# A helical minibinder against a bacterial L,D-transpeptidase

The starting design was a 64-residue helical minibinder, modelled against a patch of surface loops on an L,D-transpeptidase from a Verrucomicrobiota bacterium.

Target sequence: MVISTREQKLALLDRGNVAAIYPISTSKFGLGDWRGSYCTPLGEMEIAQKIGDGAELGTVFKDLRRTGEIIPVDAPGRDPIVTRILWLRGRENRNANAFGRHIYIHGTPEERNIGLRVSYGCIRMRSSDVINLYNIVGLGARVTIVDAPLAAVVPSMVSASSMDPHRNPAPLVIR

Starting binder sequence: DFQRELMELMVKFTDSDDPKIEKKMRKFLKENGWSDARIDRLMRMLQRIKNGTYVAGLVAFLRQ

Backbone model:
Amino acid sequence: MVISTREQKLALLDRGNVAAIYPISTSKFGLGDWRGSYCTPLGEMEIAQKIGDGAELGTVFKDLRRTGEIIPVDAPGRDPIVTRILWLRGRENRNANAFGRHIYIHGTPEERNIGLRVSYGCIRMRSSDVINLYNIVGLGARVTIVDAPLAAVVPSMVSASSMDPHRNPAPLVIR
Amino acid sequence: DFQRELMELMVKFTDSDDPKIEKKMRKFLKENGWSDARIDRLMRMLQRIKNGTYVAGLVAFLRQ
């Protein structure tokens, strides 16, 4: 999968083709890997652990364990980790701290703010979206986080030639 | 240490309307040798972040 911090989107890939696109939220403080930074790390990563098998939508997690509480979407004054957790491990020096920093892709009850940079380092998703993602991806699934548009790094989204009209042919030829 | 404490205060500032947090940040930064001009610039960046505006240059600014 590829996460664009520029567009606040996650593209799920199946053999190089886009299978789904989800809106996401990354850190309000920007990009980085140092401990205590509250920043979202960049680069090649993988899913090291999956937590939340069979949990109901809105199930609250604390310290990677279910608390027994279930909260509704956009519950006032509440922003715990909910629903599913995909714990990331870095594969590069620039993101080597991701696992130890507890960088997750996870559900959030604050779904009204998905698409805005409102996290403290993690990648936030709507609960329904993270359930779908969690059910498709396995341990070791590759996760690439980039500060670029998805089209810049996902080959099937890049116009390979002038013969791919569904991207943006209209602005150039249809006025 | 300094970077850890600053990041914790920045989180508190963006999460709260308590004016005591800004006063605490300004005192902390002055005690660590920051000029009033640099402190004011940081506070403007953080106010923009608090208001929902992304500030791409924050990390680079903190490393100066």
């Amino acid at each position: 999968m590829v996460i664009s911090t520029r567009e606040q989107k996650l593209a799920l890939l199946d053999r190089g083709n886009v299978a789904a696109i989800y809106p996401i939220s990354t850190s309000k403080f920007g990009l980085g890997d140092w401990r205590g930074s509250y920043c979202t790390p960049l680069g090649e990563m993988e899913i090291a652990q999956k937590i939340g098998d069979g949990a109901e939508l809105g199930t609250v997690f604390k310290d990677l364990r279910r608390t027994g509480e279930i909260i509704p979407v956009d519950a006032p004054g509440r922003d715990p980790i909910v629903t599913r957790i995909l714990w990331l491990r870095g594969r590069e020096n620039r993101n080597a701290n991701a696992f130890g920093r507890h960088i997750y892709i996870h559900g959030t009850p604050e779904e009204r703010n998905i698409g805005l940079r409102v996290s403290y380092g993690c990648i936030r998703m709507r609960s329904s979206d993270v359930i779908n993602l969690y059910n498709i991806v396995g341990l070791g699934a590759r996760v690439t986080i980039v500060d670029a548009p998805l089209a810049a790094v996902v080959p099937s989204m890049v116009s390979a030639s002038s013969m791919d009209p569904h991207r943006n042919p209209a602005p150039l030829v249809i006025r | 240490d300094f970077q850890r404490e600053l990041m914790e205060l920045m989180v508190k500032f963006t999460d709260s309307d308590d004016p005591k947090i800004e006063k605490k940040m300004r005192k902390f930064l002055k005690e660590n040798g920051w000029s009033d001009a640099r402190i004011d610039r940081l506070m403007r960046m953080l106010q923009r972040i608090k208001n929902g505006t992304y500030v791409a240059g924050l990390v680079a600014f903190l490393r100066q």

Helix 1 of the binder laid M7, M10, V11 and T14 against target F29, with M7 and V11 also reaching target Y38. Binder T14 hydrogen-bonded to target K28, while binder D15 formed a salt bridge with that lysine and a hydrogen bond to target Y120. Further along the binder, I49 in helix 3 met target K28, and Y54 in the following loop rested on target G30 and R117. Helix 4 brought L58 to target F29, and V59 and R63 to target W34.

All structures and binding effects described here were computed, and none was measured. Each step mutated the current lead, meaning the best design so far, and was compared with it.

## Helices 1 and 4 along the target's aromatic loop

Step 1, R63W, ranked lower than the starting design. The arginine had lain against target W34, whereas the tryptophan variant could not be placed reliably, leaving no contacts to explain the result.

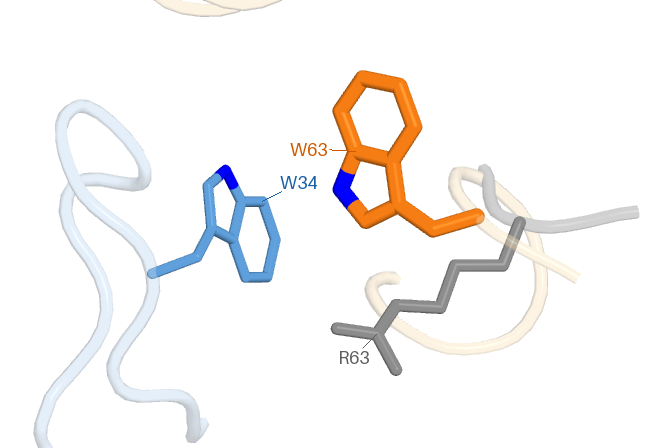
Binder R63W beside target W34, with the old side chain in gray, the new one in orange and the target in blue. The close-ups each come from a single predicted structure, whose polar contacts are dashed; a bond that most other predictions lack is treated as absent in the text.

Step 2, E8M, left the ranking essentially unchanged. Glutamate and methionine both only grazed target Y38, suggesting that this helix 1 position lay too far toward the rim for added hydrophobicity to matter. The starting design remained the current lead.

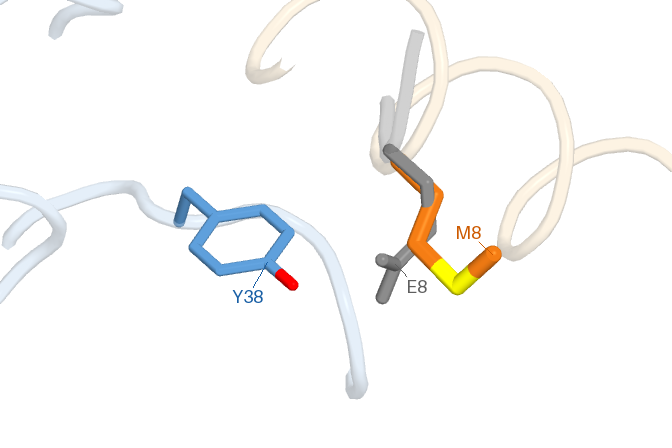
Binder E8M near target Y38.

In step 3, M7Y was predicted to bind far more tightly, and it became the current lead. Tyrosine kept the methionine's contacts with target F29, S37 and Y38 and also reached C39. Binder Q3 gained a hydrogen bond to the backbone of target R35 as well. A broad, rigid ring probably filled this stretch of loop better than a flexible chain did.

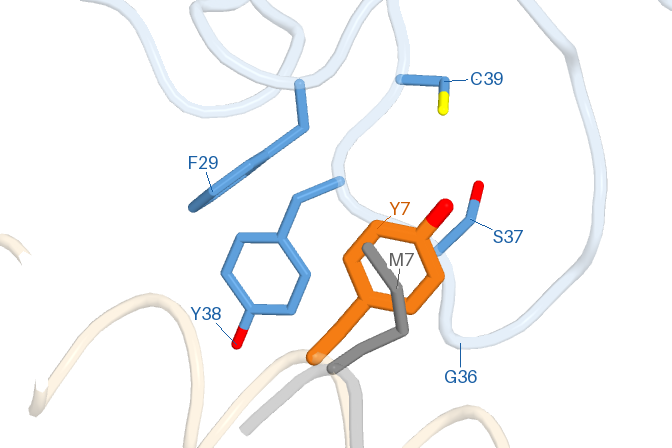
Binder M7Y among target F29, G36, S37, Y38 and C39.

Step 4, R4E+V59P, ranked higher, and both mutations were carried forward. Binder V59 had touched target W34; proline added G30 and C39, although binder Y7 lost its own contact with C39. At binder position 4, glutamate only brushed target G36, where arginine had packed against it. The compact proline ring may have fitted the loop more closely, but the charge reversal could also have contributed, and neither mutation was tried alone.

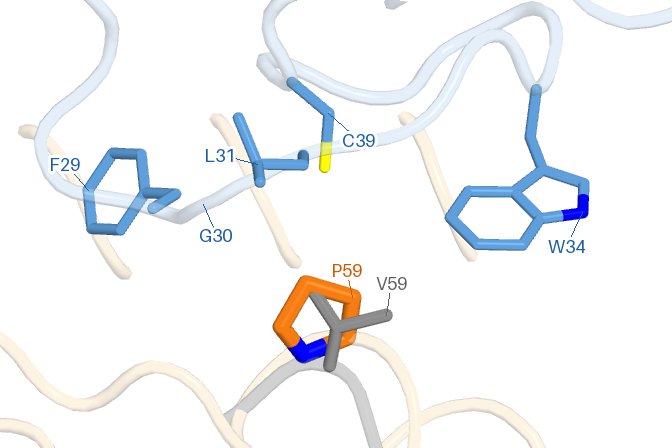
Binder V59P with target F29, G30, L31, W34 and C39.

The predicted effect of V11A in step 5 was positive, so it joined the current lead. Alanine touched target F29, Y38 and Y120 just as valine had, and binder Y7 regained target C39. Alanine is smaller and favors helices more than beta-branched valine does, which may have let helix 1 settle closer to these rings.

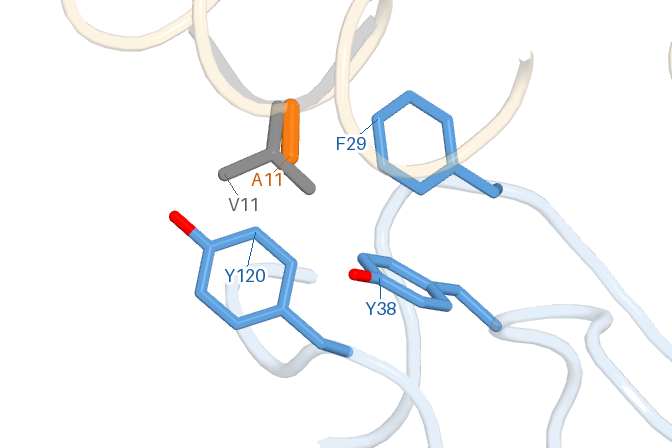
Binder V11A facing target F29, Y38 and Y120.

## Helix 3 and the following loop

Step 6, L46I, was computed to be strongly unfavorable. The leucine had made only glancing contact with target F29, yet the isoleucine variant had no dependable bound arrangement. Because the two residues are isomers, shape was the likely issue, perhaps in the packing between the binder's own helices.

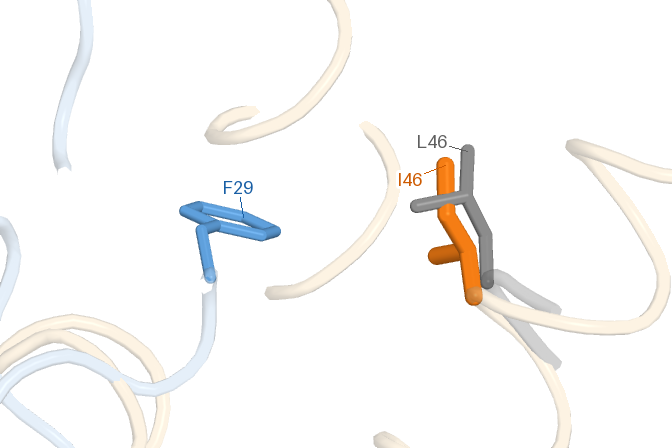
Binder L46I near target F29, overlaid on the earlier design's pose.

With Y54W in step 7, predicted affinity was lower. Tryptophan still lay against target G30 and R117, while binder T14 gained packing against target K28 and binder Y7 lost target C39. The larger ring may have shifted the binder enough to alter the fit of helix 1.

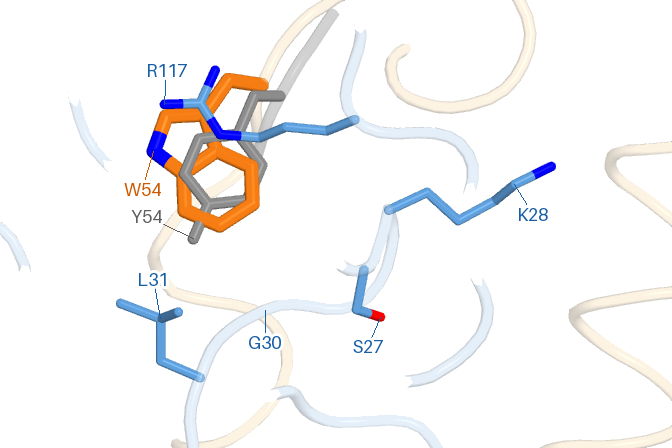
Binder Y54W with target S27, K28, G30, L31 and R117.

## Around target W34, G36 and Y38

Step 8, E4H, ranked far lower. In the current lead the glutamate rested against target G36, but with histidine the binder's placement became uncertain. That small contact did not explain so large an effect, particularly as arginine had also been accommodated here.

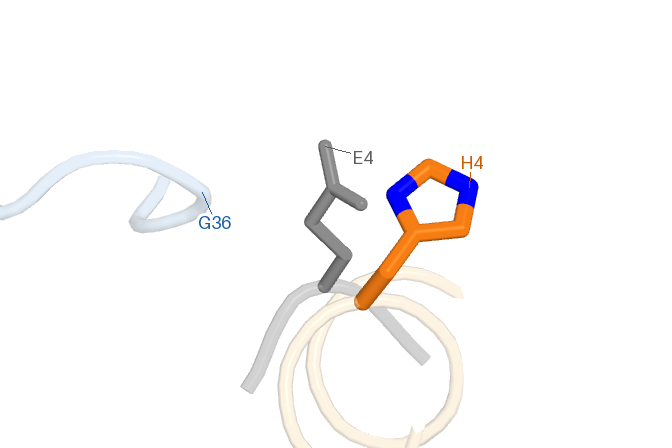
Binder E4H near target G36, overlaid on the earlier design's pose.

In step 9, Y7N was predicted to bind far more weakly. Tyrosine had spanned target F29, S37, Y38 and C39, and no convincing complex emerged with asparagine. A short polar amide probably could not cover the same surface.

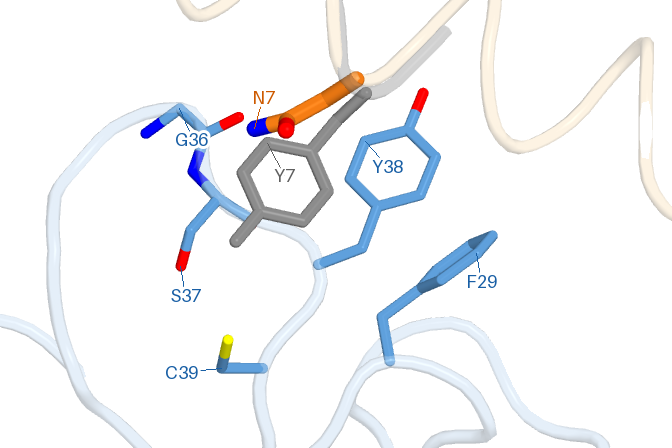
Binder Y7N on the earlier design's pose, with target F29, G36, S37, Y38 and C39.

R63Y, in step 10, had a large negative predicted effect. Tyrosine kept the contact with target W34, but helix 1 suffered: binder Q3 lost its hydrogen bond to target R35, binder E4 left target G36, and binder Y7 left target C39. Together with R63W, this suggested that a flexible arginine fitted beside target W34 in a way that stiff aromatic rings could not.

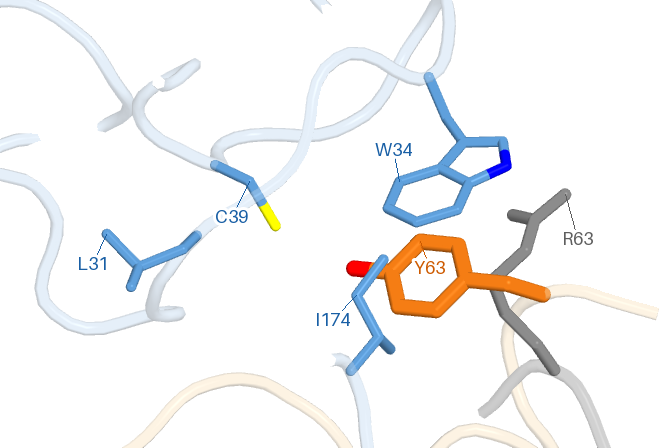
Binder R63Y with target L31, W34, C39 and I174.

Predicted affinity was much lower for Y7L in step 11. Leucine touched target G36, S37 and Y38 but missed F29 and C39. Binder A11 also lost target F29 and Y38, and binder E4 lost target G36. With methionine, asparagine and leucine all ranking below tyrosine, position 7 appeared to need the ring's reach and shape more than hydrophobicity alone.

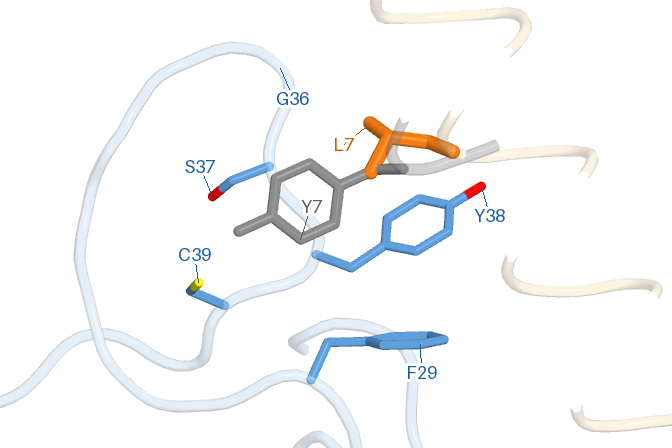
Binder Y7L among target F29, G36, S37, Y38 and C39.

## The binder leucines near target F29

Step 12, L46F, ranked far below the current lead. Where leucine had skimmed target F29, phenylalanine gave no trustworthy placement. Both a differently branched and a larger side chain had now fared poorly, consistent with a snug site within the binder, although the target contacts could not establish this.

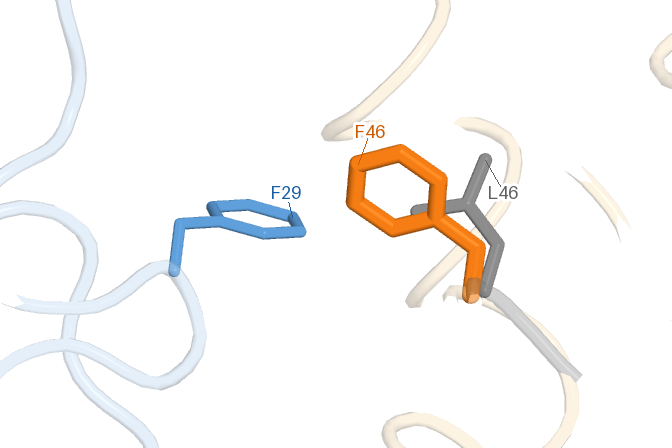
Binder L46F near target F29, overlaid on the earlier design's pose.

In step 13, L58V was computed to be unfavorable. Leucine had packed against target F29, which the shorter valine scarcely reached. Binder P59 picked up a contact with that ring, apparently without making up the loss.

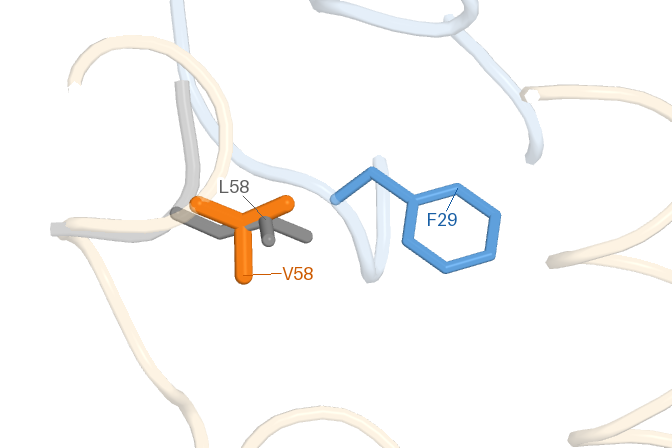
Binder L58V beside target F29.

Step 14, L58Q, was predicted to bind much more weakly. The variant could not be positioned with confidence. Glutamine has the length that valine lacks but would bring a polar amide to target F29, so this position seemed to require both reach and a nonpolar tip.

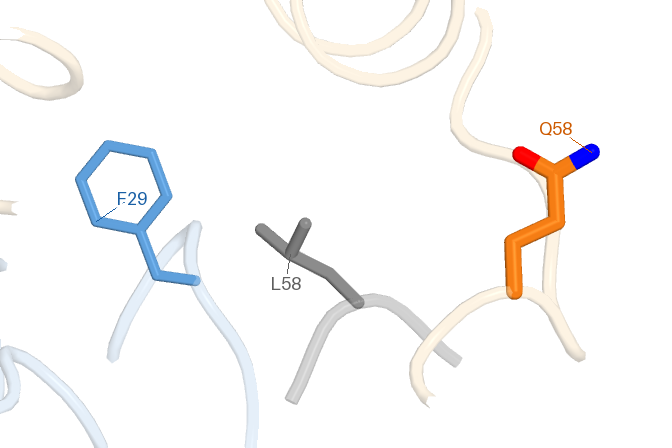
Binder L58Q beside target F29, overlaid on the earlier design's pose.

## Around target R35, R117 and Y120

The predicted effect of Q3E in step 15 was about neutral, and the mutation was not kept. Glutamine's hydrogen bond to the backbone of target R35 gave way to faint contacts with target W34, R35, G36 and S37. That bond therefore seemed to contribute little, as is common where water can substitute.

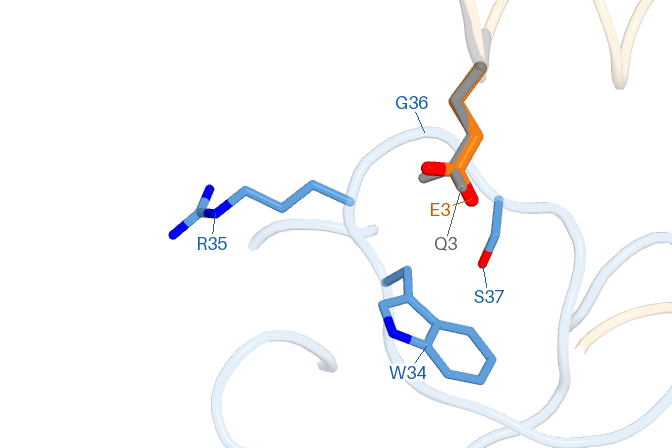
Binder Q3E near target W34, R35, G36 and S37.

Step 16, Y54K, ranked far lower. Lysine still touched target R117 but lost G30, and its positive charge sat close to target R6 and R117. Binder I49 also lost a contact it had acquired with target F29. Charge repulsion probably compounded the loss of a well-sized ring.

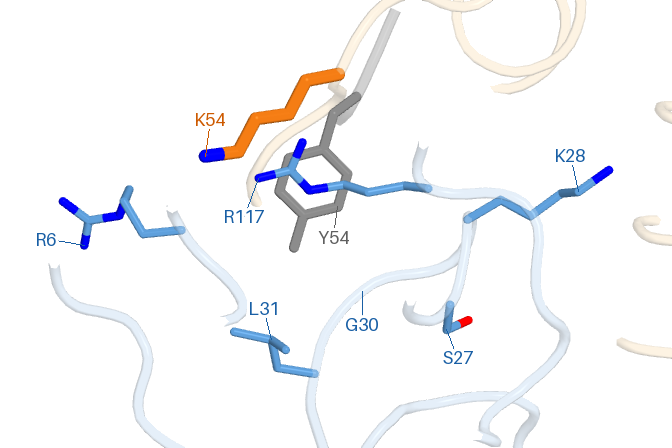
Binder Y54K with target R6, S27, K28, G30, L31 and R117.

For Q3E+A11V in step 17, predicted affinity was lower. Glutamate again gave up the hydrogen bond to target R35, while valine retained alanine's contacts with target F29, Y38 and Y120. Since Q3E alone had been neutral, the return to valine was the likely cause, in agreement with step 5.

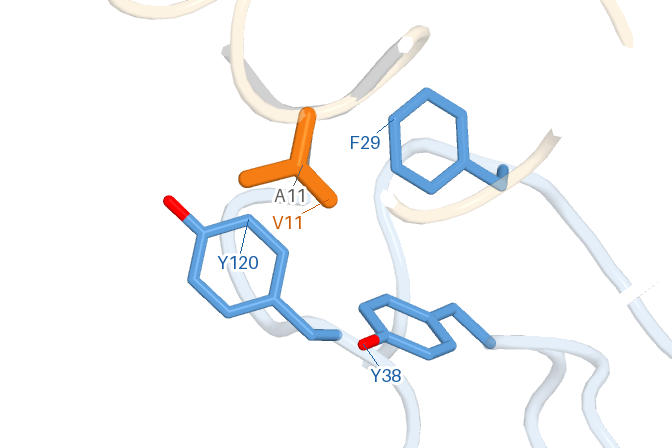
Binder A11V facing target F29, Y38 and Y120.

Step 18, A11D+Y54N, was computed to be highly unfavorable, and it yielded no reliable complex. Aspartate would put a charge where alanine had met target F29, Y38 and Y120, and asparagine would remove the ring lying on target G30 and R117. Either could have been costly, and their effects could not be separated.

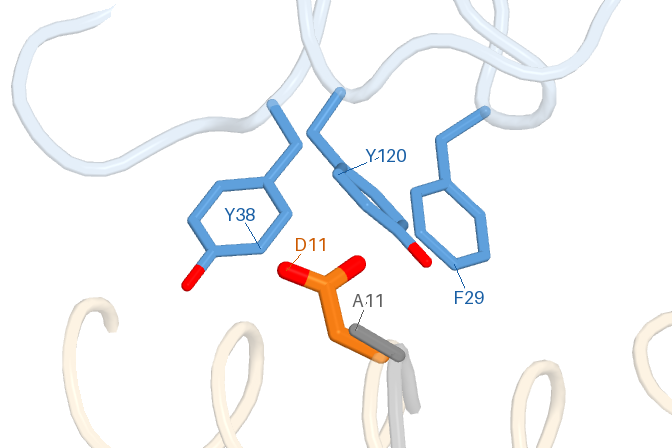
Binder A11D on the earlier design's pose, with target F29, Y38 and Y120.

In step 19, D15Y had a strongly negative predicted effect. Aspartate had formed the salt bridge with target K28 and the hydrogen bond to target Y120, and the variant's binding mode was left unresolved. Tyrosine cannot form that salt bridge, and its bulk may also have crowded the site.

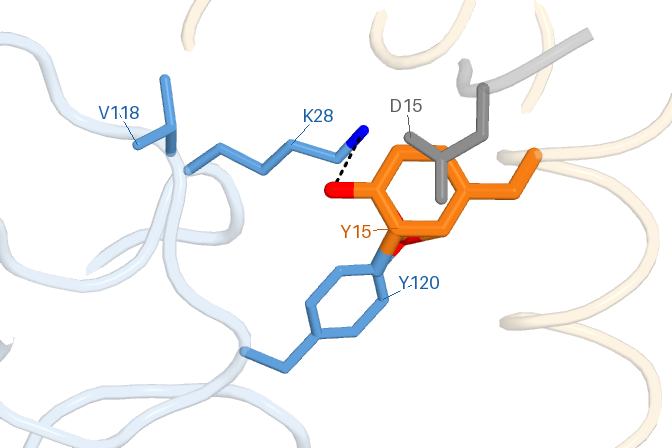
Binder D15Y with target K28, V118 and Y120.

## The interface as a whole

The best design overall came from step 5 and carried R4E+M7Y+V11A+V59P. It ranked far higher than the starting design, and its interface was predicted with confidence.

Final binder sequence: DFQEELYELMAKFTDSDDPKIEKKMRKFLKENGWSDARIDRLMRMLQRIKNGTYVAGLPAFLRQ

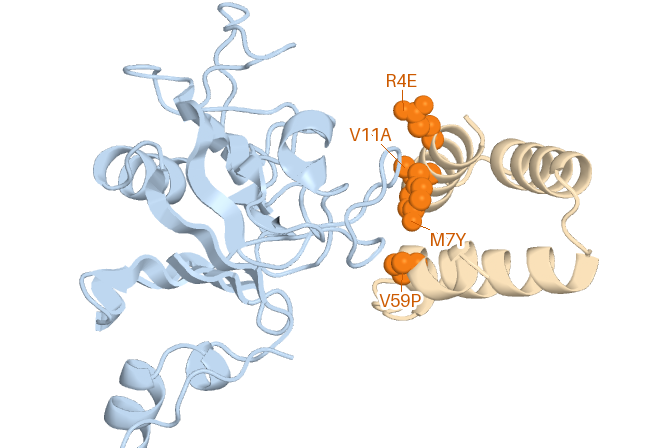
The final complex, with the target in pale blue, the binder in pale orange and the side chains that differ from the start as orange spheres.

The predictions favored a binder that closely surrounded target F29 and its neighboring loop residues. On helix 1, that meant tyrosine at position 7, a small alanine at 11, and aspartate at 15 to pair with target K28 and Y120. Elsewhere on the binder, they favored tyrosine at 54 against target G30 and R117, leucine at 58 against target F29, and arginine at 63 beside target W34. Leucine was also preferred at 46, despite hardly meeting the target. Proline at 59 and glutamate at 4 were favored as a pair, while binder M10, T14 and I49 made contacts that were never varied.

The predictions argued against aromatic rings at binder positions 15, 46 and 63, histidine at 4, smaller side chains at 7, and a positive charge or larger ring at 54. They also disfavored beta-branched residues at 11, 46 and 58, and a polar side chain at 58. Binder positions 3 and 8 tolerated the mutations tried, but near target F29, even an exchange between similar hydrophobic residues changed the predicted affinity.